Q: A phenylalanine sits on a strand beside a charged loop in this site on the target, an FAD/NAD(P)-binding domain-containing protein from Xanthomonadales.

The target sequence is MGGGRVDVVVIGGGPAGLTAGIYLGRFLRSVVVLDAGNSRARYIPASHNCPGFPHGIAGEELLERLREQAEEFGATLVRARADGLEQVAGGFEVAAGGTSWRASKVILATGLADRLPDEPWAEEAIACGALRLCAVCDAFEARDGRVALMGPAAGLAGHARFLRGYTAQLAAIPTDRNLELDEVDGMRALGVEVFAHGGTMGFDGRRCRWRAADGRVSAFDTVYPYLGYEGRNALVADWGLEAGEEGELKVDRYQQTARPGLYAIGDVVSGLNQISVAVGQAAIAATHAHNSLPFVPRT

The starting minibinder, our first reference, is SRVEEFKRRMLERIQRAMRRAGEDDPEARRMYLRLLQMLNDLSEDDEPFFSDDYDDEDFFTGSPIQELYRFLYEFRQRFVYRR

Backbone model:
């Protein structure tokens, strides 16, 4: 039975969406943040490149702090998955869990879904740092360790070069047979151990282990799977919005899509997938949305 | 010990998953209690992680730790991750 009319609905309760809620609440606008609880930030054991935390911050703790901050300034946080978004007269209607919300503006902060190894232990390996999704975020913490990267041949050598800057003990595990001989030779010239295609990954509770096709077992302090991701844009998939190859949405300098009043921020948007970028985009979108809403003088 | 450290960390992860699943689903509660029993039943003598002598092939298949991971994965899919 809930629902109602607000100035802005924010779809997604990750760092981007919660920051937009903070800004809009502080602008004295009514705002609901719909949070399905699936933010990519939950995978972060400790973020060391989030400003203001010289000793790092766990992703779940960061989210908890942002939720507290958003509620302090009047944003309504609703634990629900948005399952419909329609443009209506005067704005938008957002459906979530048998409830609906009418809003003048909508901010999409739905993030991305990483493609993980199809293993039941993957989340546990991520939690302890044995499996890592973002070398830009945390290759520093993997420095000098026994590291593997895995992924399709396309891009593998470039990823290996990046990681070779952090460790001399690097292995590359191709997930297809498309690696060219010059790519293999190039990686080996950098000191990268290049595995043949075919094998099985396991997790022992602390480290990932790779059993190669010939039966040899190698253990790694950290594995970086470069298996891709997909922007979470399903709510607007049929809207004809411009999107990149992974489904990430394109926006203007104010984070507005081609649909006036519909904004997109954070990892659902083309660009650098980092918390610092996401919160900056949230500030831009929230400010533009606020300035485009009718003026209401204080009484 | 290694087993006590593992159990402490896994207990925290299982408890977090239950909190995210929500407090009033009877089937989630039943599976949660099963997870706790599986964790409690782990011993140093029976697990490759706690003994470096265990065969790597057995570790990749059929170990109690791997069964625990599979059950927690199923719990999350059913009760934590909405689609």
């Amino acid at each position: 039975m809930g629902g109602g009319r607000v100035d802005v609905v924010v779809i997604g309760g990750g760092p981007a969406g919660l920051t937009a809620g903070i800004y809009l609440g502080r602008f004295l606008r009514s705002v609901v943040v719909l949070d399905a609880g699936n933010s990519r930030a939950r995978y972060i054991p400790a973020s060391h490149n989030c400003p203001g935390f010289p000793h790092g911050i766990a992703g779940e703790e960061l989210l908890e702090r942002l939720r507290e901050q958003a509620e302090e300034f009047g944003a309504t946080l609703v634990r629900a998955r948005a399952d419909g978004l329609e443009q209506v007269a005067g704005g938008f209607e957002v459906a979530a869990g048998g409830t609906s919300w009418r809003a003048s503006k909508v901010i999409l902060a739905t993030g991305l879904a990483d493609r993980l190894p199809d293993e039941p232990w993957a989340e546990e390996a991520i939690a302890c740092g044995a499996l890592r999704l973002c070398a830009v975020c945390d290759a520093f913490e993997a420095r000098d360790g026994r590291v593997a990267l895995m992924g399709p041949a396309a891009g593998l050598a470039g990823h290996a070069r990046f990681l070779r800057g952090y460790t001399a003990q690097l292995a590359a595990i191709p997930t297809d047979r498309n690696l060219e001989l010059d790519e293999v030779d190039g990686m080996r010239a950098l000191g990268v151990e290049v595995f043949a295609h075919g094998g099985t990954m396991g997790f022992d509770g602390r480290r990932c282990r790779w059993r190669a096709a010939d039966g040899r077992v190698s253990a790694f302090d950290t594995v970086y799977p470069y298996l891709g991701y997909e922007g979470r844009n399903a709510l607007v998939a049929d809207w004809g919005l411009e999107a990149g190859e992974e489904g990430e949405l394109k926006v203007d300098r104010y984070q507005q899509t081609a649909r006036p009043g519909l904004y997109a921020i954070g990892d659902v948007v083309s660009g650098l997938n980092q918390i610092s970028v996401a919160v900056g985009q949230a500030a831009i979108a929230a400010t533009h949305a606020h300035n485009s809403l009718p003026f209401v003088p204080r009484t | 010990s290694r087993v006590e450290e593992f159990k402490r960390r896994m207990l925290e992860r299982i408890q977090r998953a239950m909190r995210r699943a929500g407090e009033d689903d009877p089937e989630a509660r039943r599976m949660y209690l099963r997870l706790l029993q599986m964790l409690n039943d782990l011993s140093e003598d029976d697990e490759p992680f706690f003994s470096d002598d265990y065969d790597d092939e057995d570790f990749f298949t059929g170990s109690p730790i791997q069964e625990l991971y599979r059950f927690l994965y199923e719990f999350r899919q059913r009760f934590v991750y909405r689609r």

What kind of evidence is there?

A: Structures and binding effects alike are computed predictions, with no experimental measurement behind them.

Q: What does tryptophan in place of Arg9, in the binder's first helix, do?

A: Predicted binding is greatly reduced. Arginine only grazes target Gly205, and with tryptophan the binder has no reliable placement. The double ring may be too bulky here.

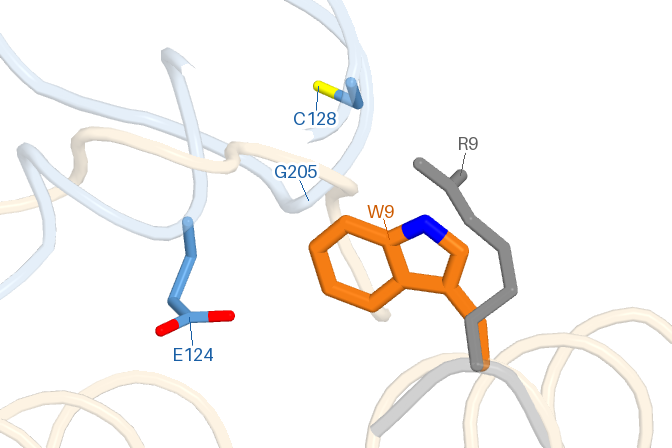
Tryptophan (orange) in place of Arg9 (gray), overlaid on the earlier pose, with target Glu124, Cys128 and Gly205 (blue). Throughout, dashed lines are the polar contacts of just the one model drawn; some don't hold up in repeat predictions, and the text doesn't count them.

Q: And phenylalanine in place of Tyr69, in the binder's fifth helix?

A: This candidate is predicted to bind much more tightly and becomes the reference. Both rings rest against target Trp121, Glu124 and Phe203, so this largely nonpolar patch may prefer not to bury a hydroxyl. Elsewhere, binder Arg16 and Arg19 gain salt bridges to target Glu64, while binder Asp56 loses one to target Arg209.

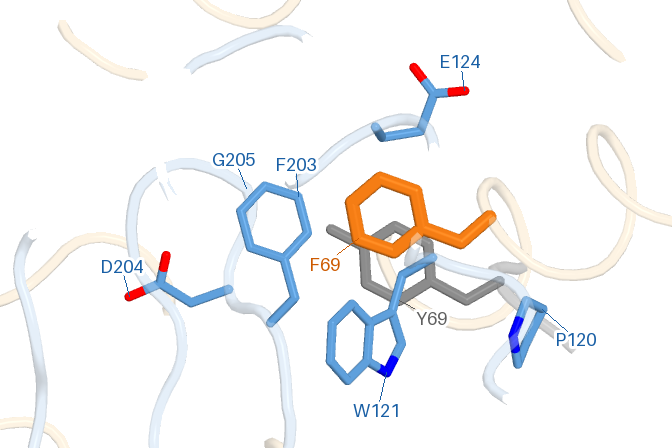
Phenylalanine in place of Tyr69, with target Trp121, Glu124 and Phe203.

Q: What about phenylalanine in place of binder Arg9?

A: Predicted binding is improved, and the mutation is kept. A hydrogen bond to the backbone of target Gly205 gives way to packing against Glu124, Cys128 and Phe203. A single ring plausibly fits better than tryptophan, although the tryptophan candidate also differs in having Tyr69.

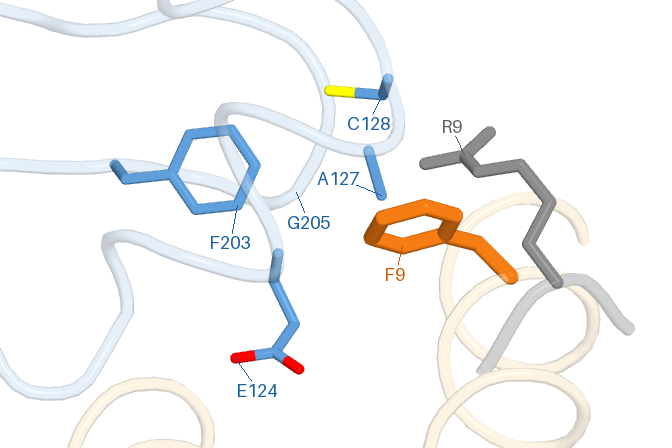
Phenylalanine in place of Arg9, with target Glu124, Cys128 and Phe203.

Q: Suppose the binder takes glutamate in place of Arg20, glycine in place of Asp56 and tryptophan in place of Phe60?

A: It is predicted to bind more tightly, and all three carry forward. In the first helix, position 20 trades possible repulsion from target Arg42 and Arg67 for a like charge near Glu60. Loop position 56 makes no lasting contact either way. In the fourth helix, tryptophan covers the same target strands as phenylalanine, including Thr200, Arg209 and Val217. No single mutation can take the credit.

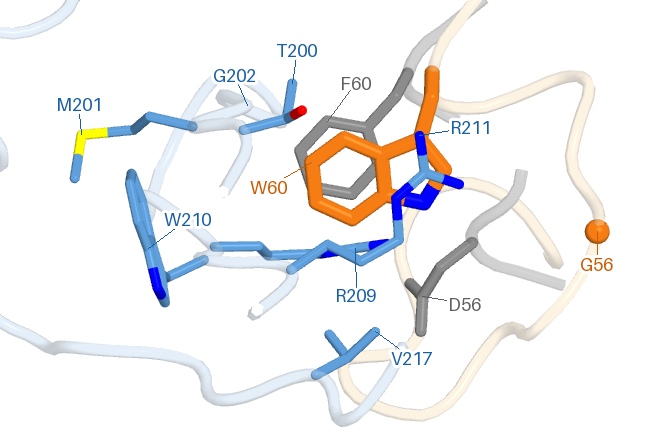
Tryptophan in place of Phe60 and glycine in place of Asp56, with target Thr200, Arg209 and Val217.

Q: How about glycine in place of Phe49, asparagine in place of Phe59 and tryptophan in place of Arg70?

A: Predicted binding is sharply reduced, and the binder sits differently. Its position 49 loses a backbone hydrogen bond to target Arg209, and position 59 leaves Asp204 and Arg209. Position 70, formerly brushing target Pro120, now lies against Asp35, Leu77, Val78 and Arg79. Any of the three could drive the move.

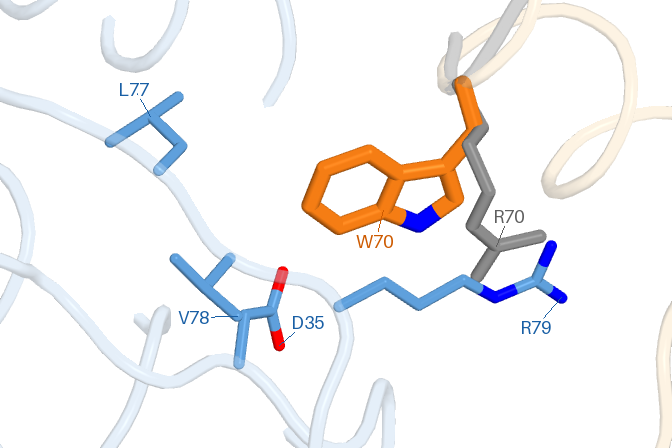
Tryptophan in place of Arg70, with the old binder overlaid on the new pose near target Asp35, Leu77, Val78 and Arg79.

Q: In the fifth helix, what of tyrosine in place of Leu72, with glutamate in place of both Arg76 and Tyr81?

A: This candidate is predicted to bind far more weakly, and its position is uncertain. In the reference, Leu72 touches target Glu124, Arg76 pairs with target Glu123 and Glu124, and Tyr81 hydrogen-bonds to target Arg42 and Glu123. The acidic pair probably repels the new glutamates, though tyrosine may contribute.

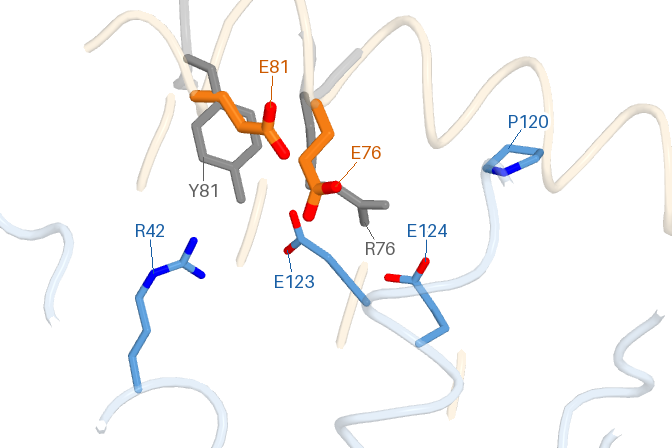
Glutamates in place of Arg76 and Tyr81, overlaid on the earlier pose, with target Arg42, Glu123 and Glu124.

Q: And asparagine in place of Phe49, in the third helix?

A: Predicted binding is essentially unchanged, so the reference stays. The hydrogen bond to target Arg209 survives, presumably because it uses the binder's backbone and needs no ring.

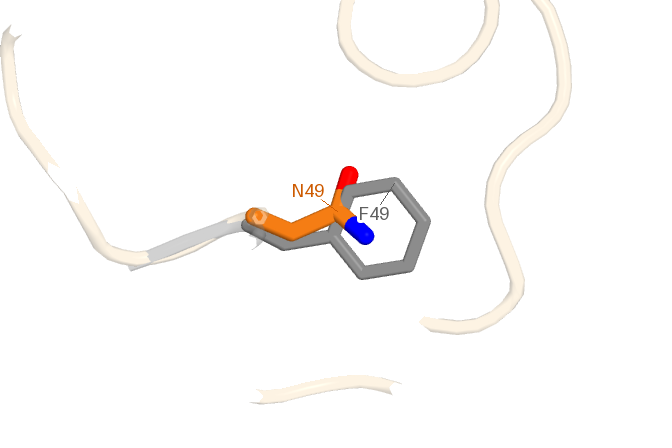
Asparagine in place of Phe49, with no target residue close enough to draw.

Q: What if phenylalanine returns in place of binder Trp60?

A: Predicted binding is about the same, and Trp60 stays. The smaller ring keeps the same target neighbors except Trp210. This suggests that the earlier three-mutation gain owes more to Glu20, Gly56 or both.

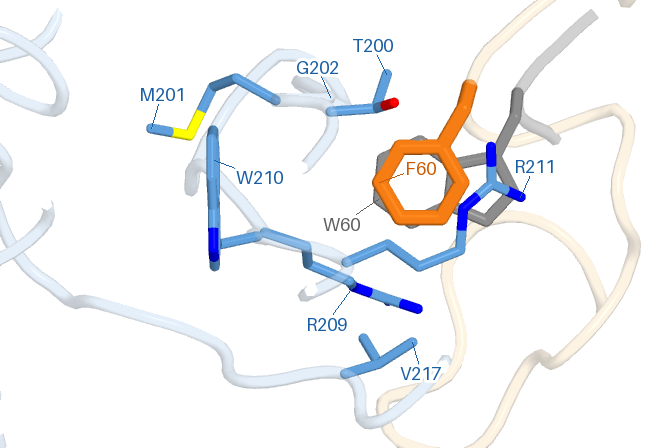
Phenylalanine in place of Trp60, with target Thr200, Arg209, Trp210 and Val217.

Q: What follows from lysine in place of Arg2, valine in place of Arg16 and leucine in place of Gln66?

A: Predicted binding hardly moves, and none is kept. They respectively give up salt bridges to target Asp204 and Glu60 and a hydrogen bond to the backbone of Phe203. A new bridge from binder Glu20 to target Arg42 may partly compensate.

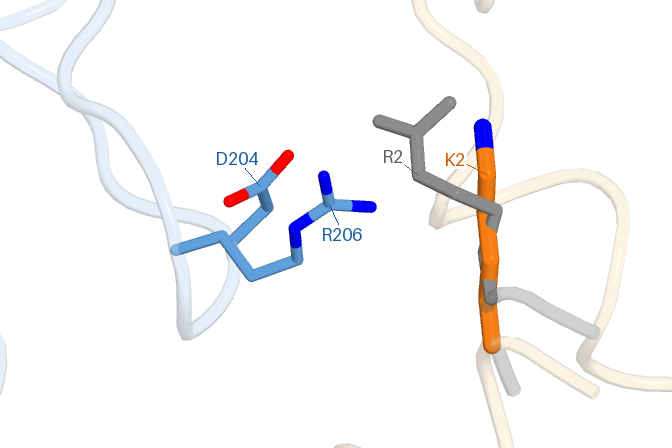
Lysine in place of Arg2, with target Asp204 and Arg206.

Q: And phenylalanine in place of binder Arg70?

A: Predicted binding is greatly reduced, with no dependable bound arrangement. Arginine only skims target Pro120, so its contacts do not explain the loss.

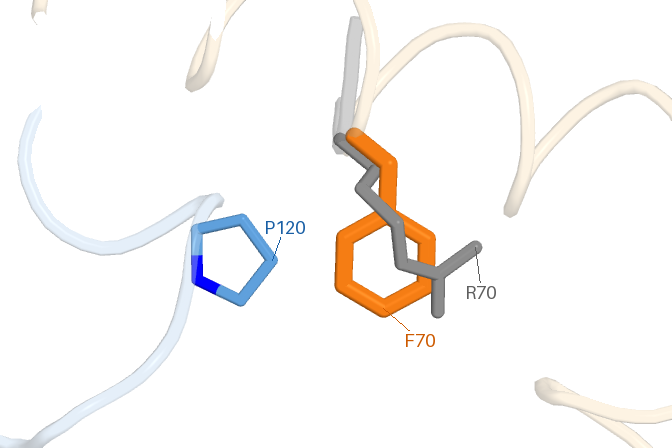
Phenylalanine in place of Arg70, overlaid on the earlier pose, with target Pro120.

Q: How does the binder fare with tyrosine in place of Phe9, arginine in place of Glu57 and leucine in place of Arg76?

A: It is predicted to bind much more weakly and cannot be placed with confidence. Tyrosine adds a hydroxyl where the reference meets target Cys128 and Phe203, arginine reverses the charge paired with target Arg211, and leucine cannot form salt bridges with target Glu123 and Glu124. Each is a plausible cost.

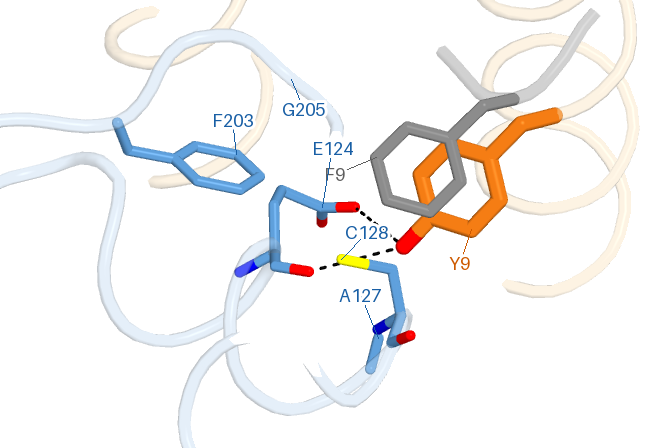
Tyrosine in place of Phe9, with target Glu124, Cys128 and Phe203.

Q: What about glutamate in place of Arg2, glutamine in place of Ser51 and aspartate in place of Phe59?

A: Predicted binding is reduced, and the binder shifts. Its Glu2 pairs with target Arg206 instead of Asp204, its Gln51 loses a backbone hydrogen bond to target Arg209, and its Asp59 loses the ring's packing against target Asp204 and Arg209. An acid may be unwelcome beside Asp204, but that effect is not isolated.

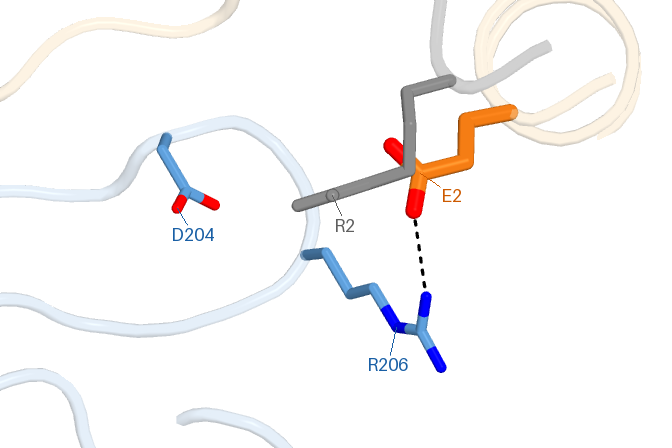
Glutamate in place of Arg2, with target Asp204 and Arg206.

Q: And aspartate in place of Ser51, in a binder loop?

A: Predicted binding is effectively unchanged, and serine stays. Either residue reaches target Arg209 through a backbone hydrogen bond, which may explain the tolerance.

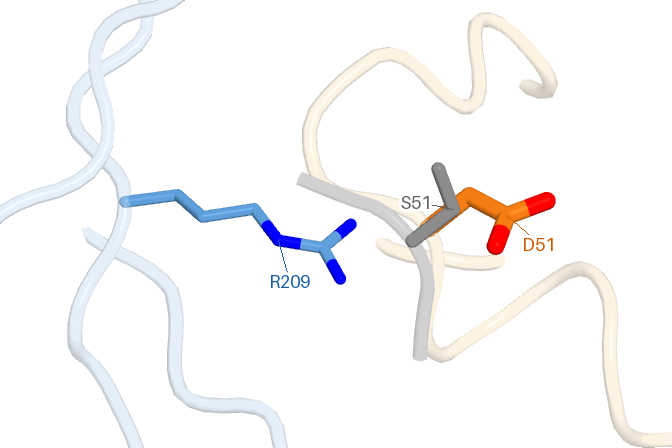
Aspartate in place of Ser51, with target Arg209.

Q: What does aspartate in place of binder Arg76 do?

A: Predicted binding is severely reduced, and no convincing complex emerges. Arginine's salt bridges to target Glu123 and Glu124 likely give way to repulsion. This single mutation supports a role for losing Arg76 in both combinations that replace it.

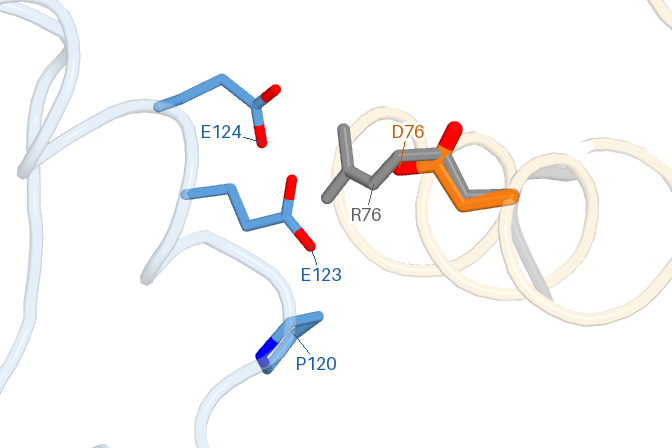
Aspartate in place of Arg76, overlaid on the earlier pose, with target Pro120, Glu123 and Glu124.

Q: And lysine in place of Arg16, in the first helix?

A: Predicted binding is about unchanged, so the reference stands. Lysine retains the positive charge and the salt bridge to target Glu60.

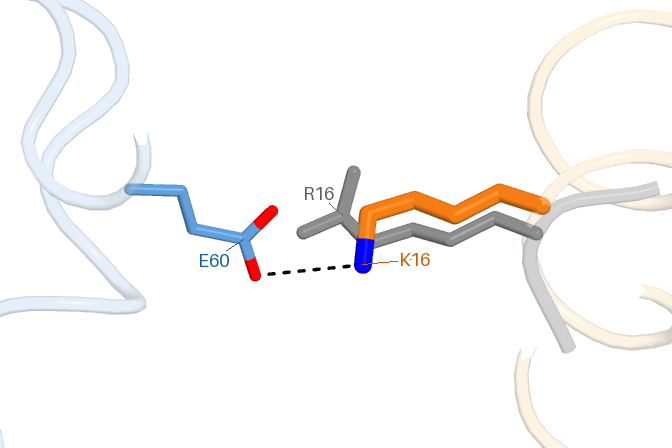
Lysine in place of Arg16, with target Glu60.

Q: What about alanine in place of Arg2, in that same helix?

A: This candidate is predicted to bind about as tightly and is not adopted. Alanine loses both the salt bridge to target Asp204 and the like-charge contact with Arg206, effects that may cancel.

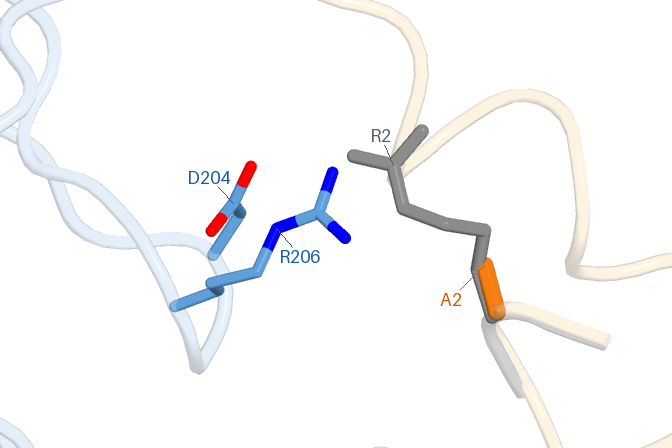
Alanine in place of Arg2, with target Asp204 and Arg206.

Q: Which design comes out best overall?

A: The reference carrying Phe9, Glu20, Gly56, Trp60 and Phe69, which is predicted to bind far more tightly than the start.

Its sequence is SRVEEFKRFMLERIQRAMREAGEDDPEARRMYLRLLQMLNDLSEDDEPFFSDDYDGEDFWTGSPIQELFRFLYEFRQRFVYRR

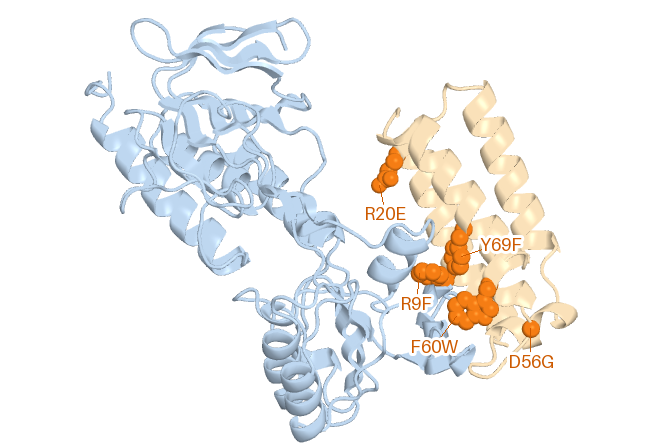
The whole final complex, with the target pale blue, the binder pale orange and side chains that differ from the start as orange spheres.

Q: So what does this target want from a binder?

A: The predictions favor phenylalanines at binder positions 9 and 69, against target Phe203 and Glu124, and arginine at 76, facing target Glu123 and Glu124. Position 60 suits either phenylalanine or tryptophan across the target's strands. Binder Phe59, Glu57, Leu72 and Tyr81 look worth keeping, though the evidence comes only from combined mutations. Positions 2, 16, 49 and 51 tolerate the single substitutions tried.

The predictions disfavor tryptophan at binder position 9, tyrosine's hydroxyl at 69, an acid at 76, and an aromatic ring in place of Arg70, however slight that arginine's contact appears.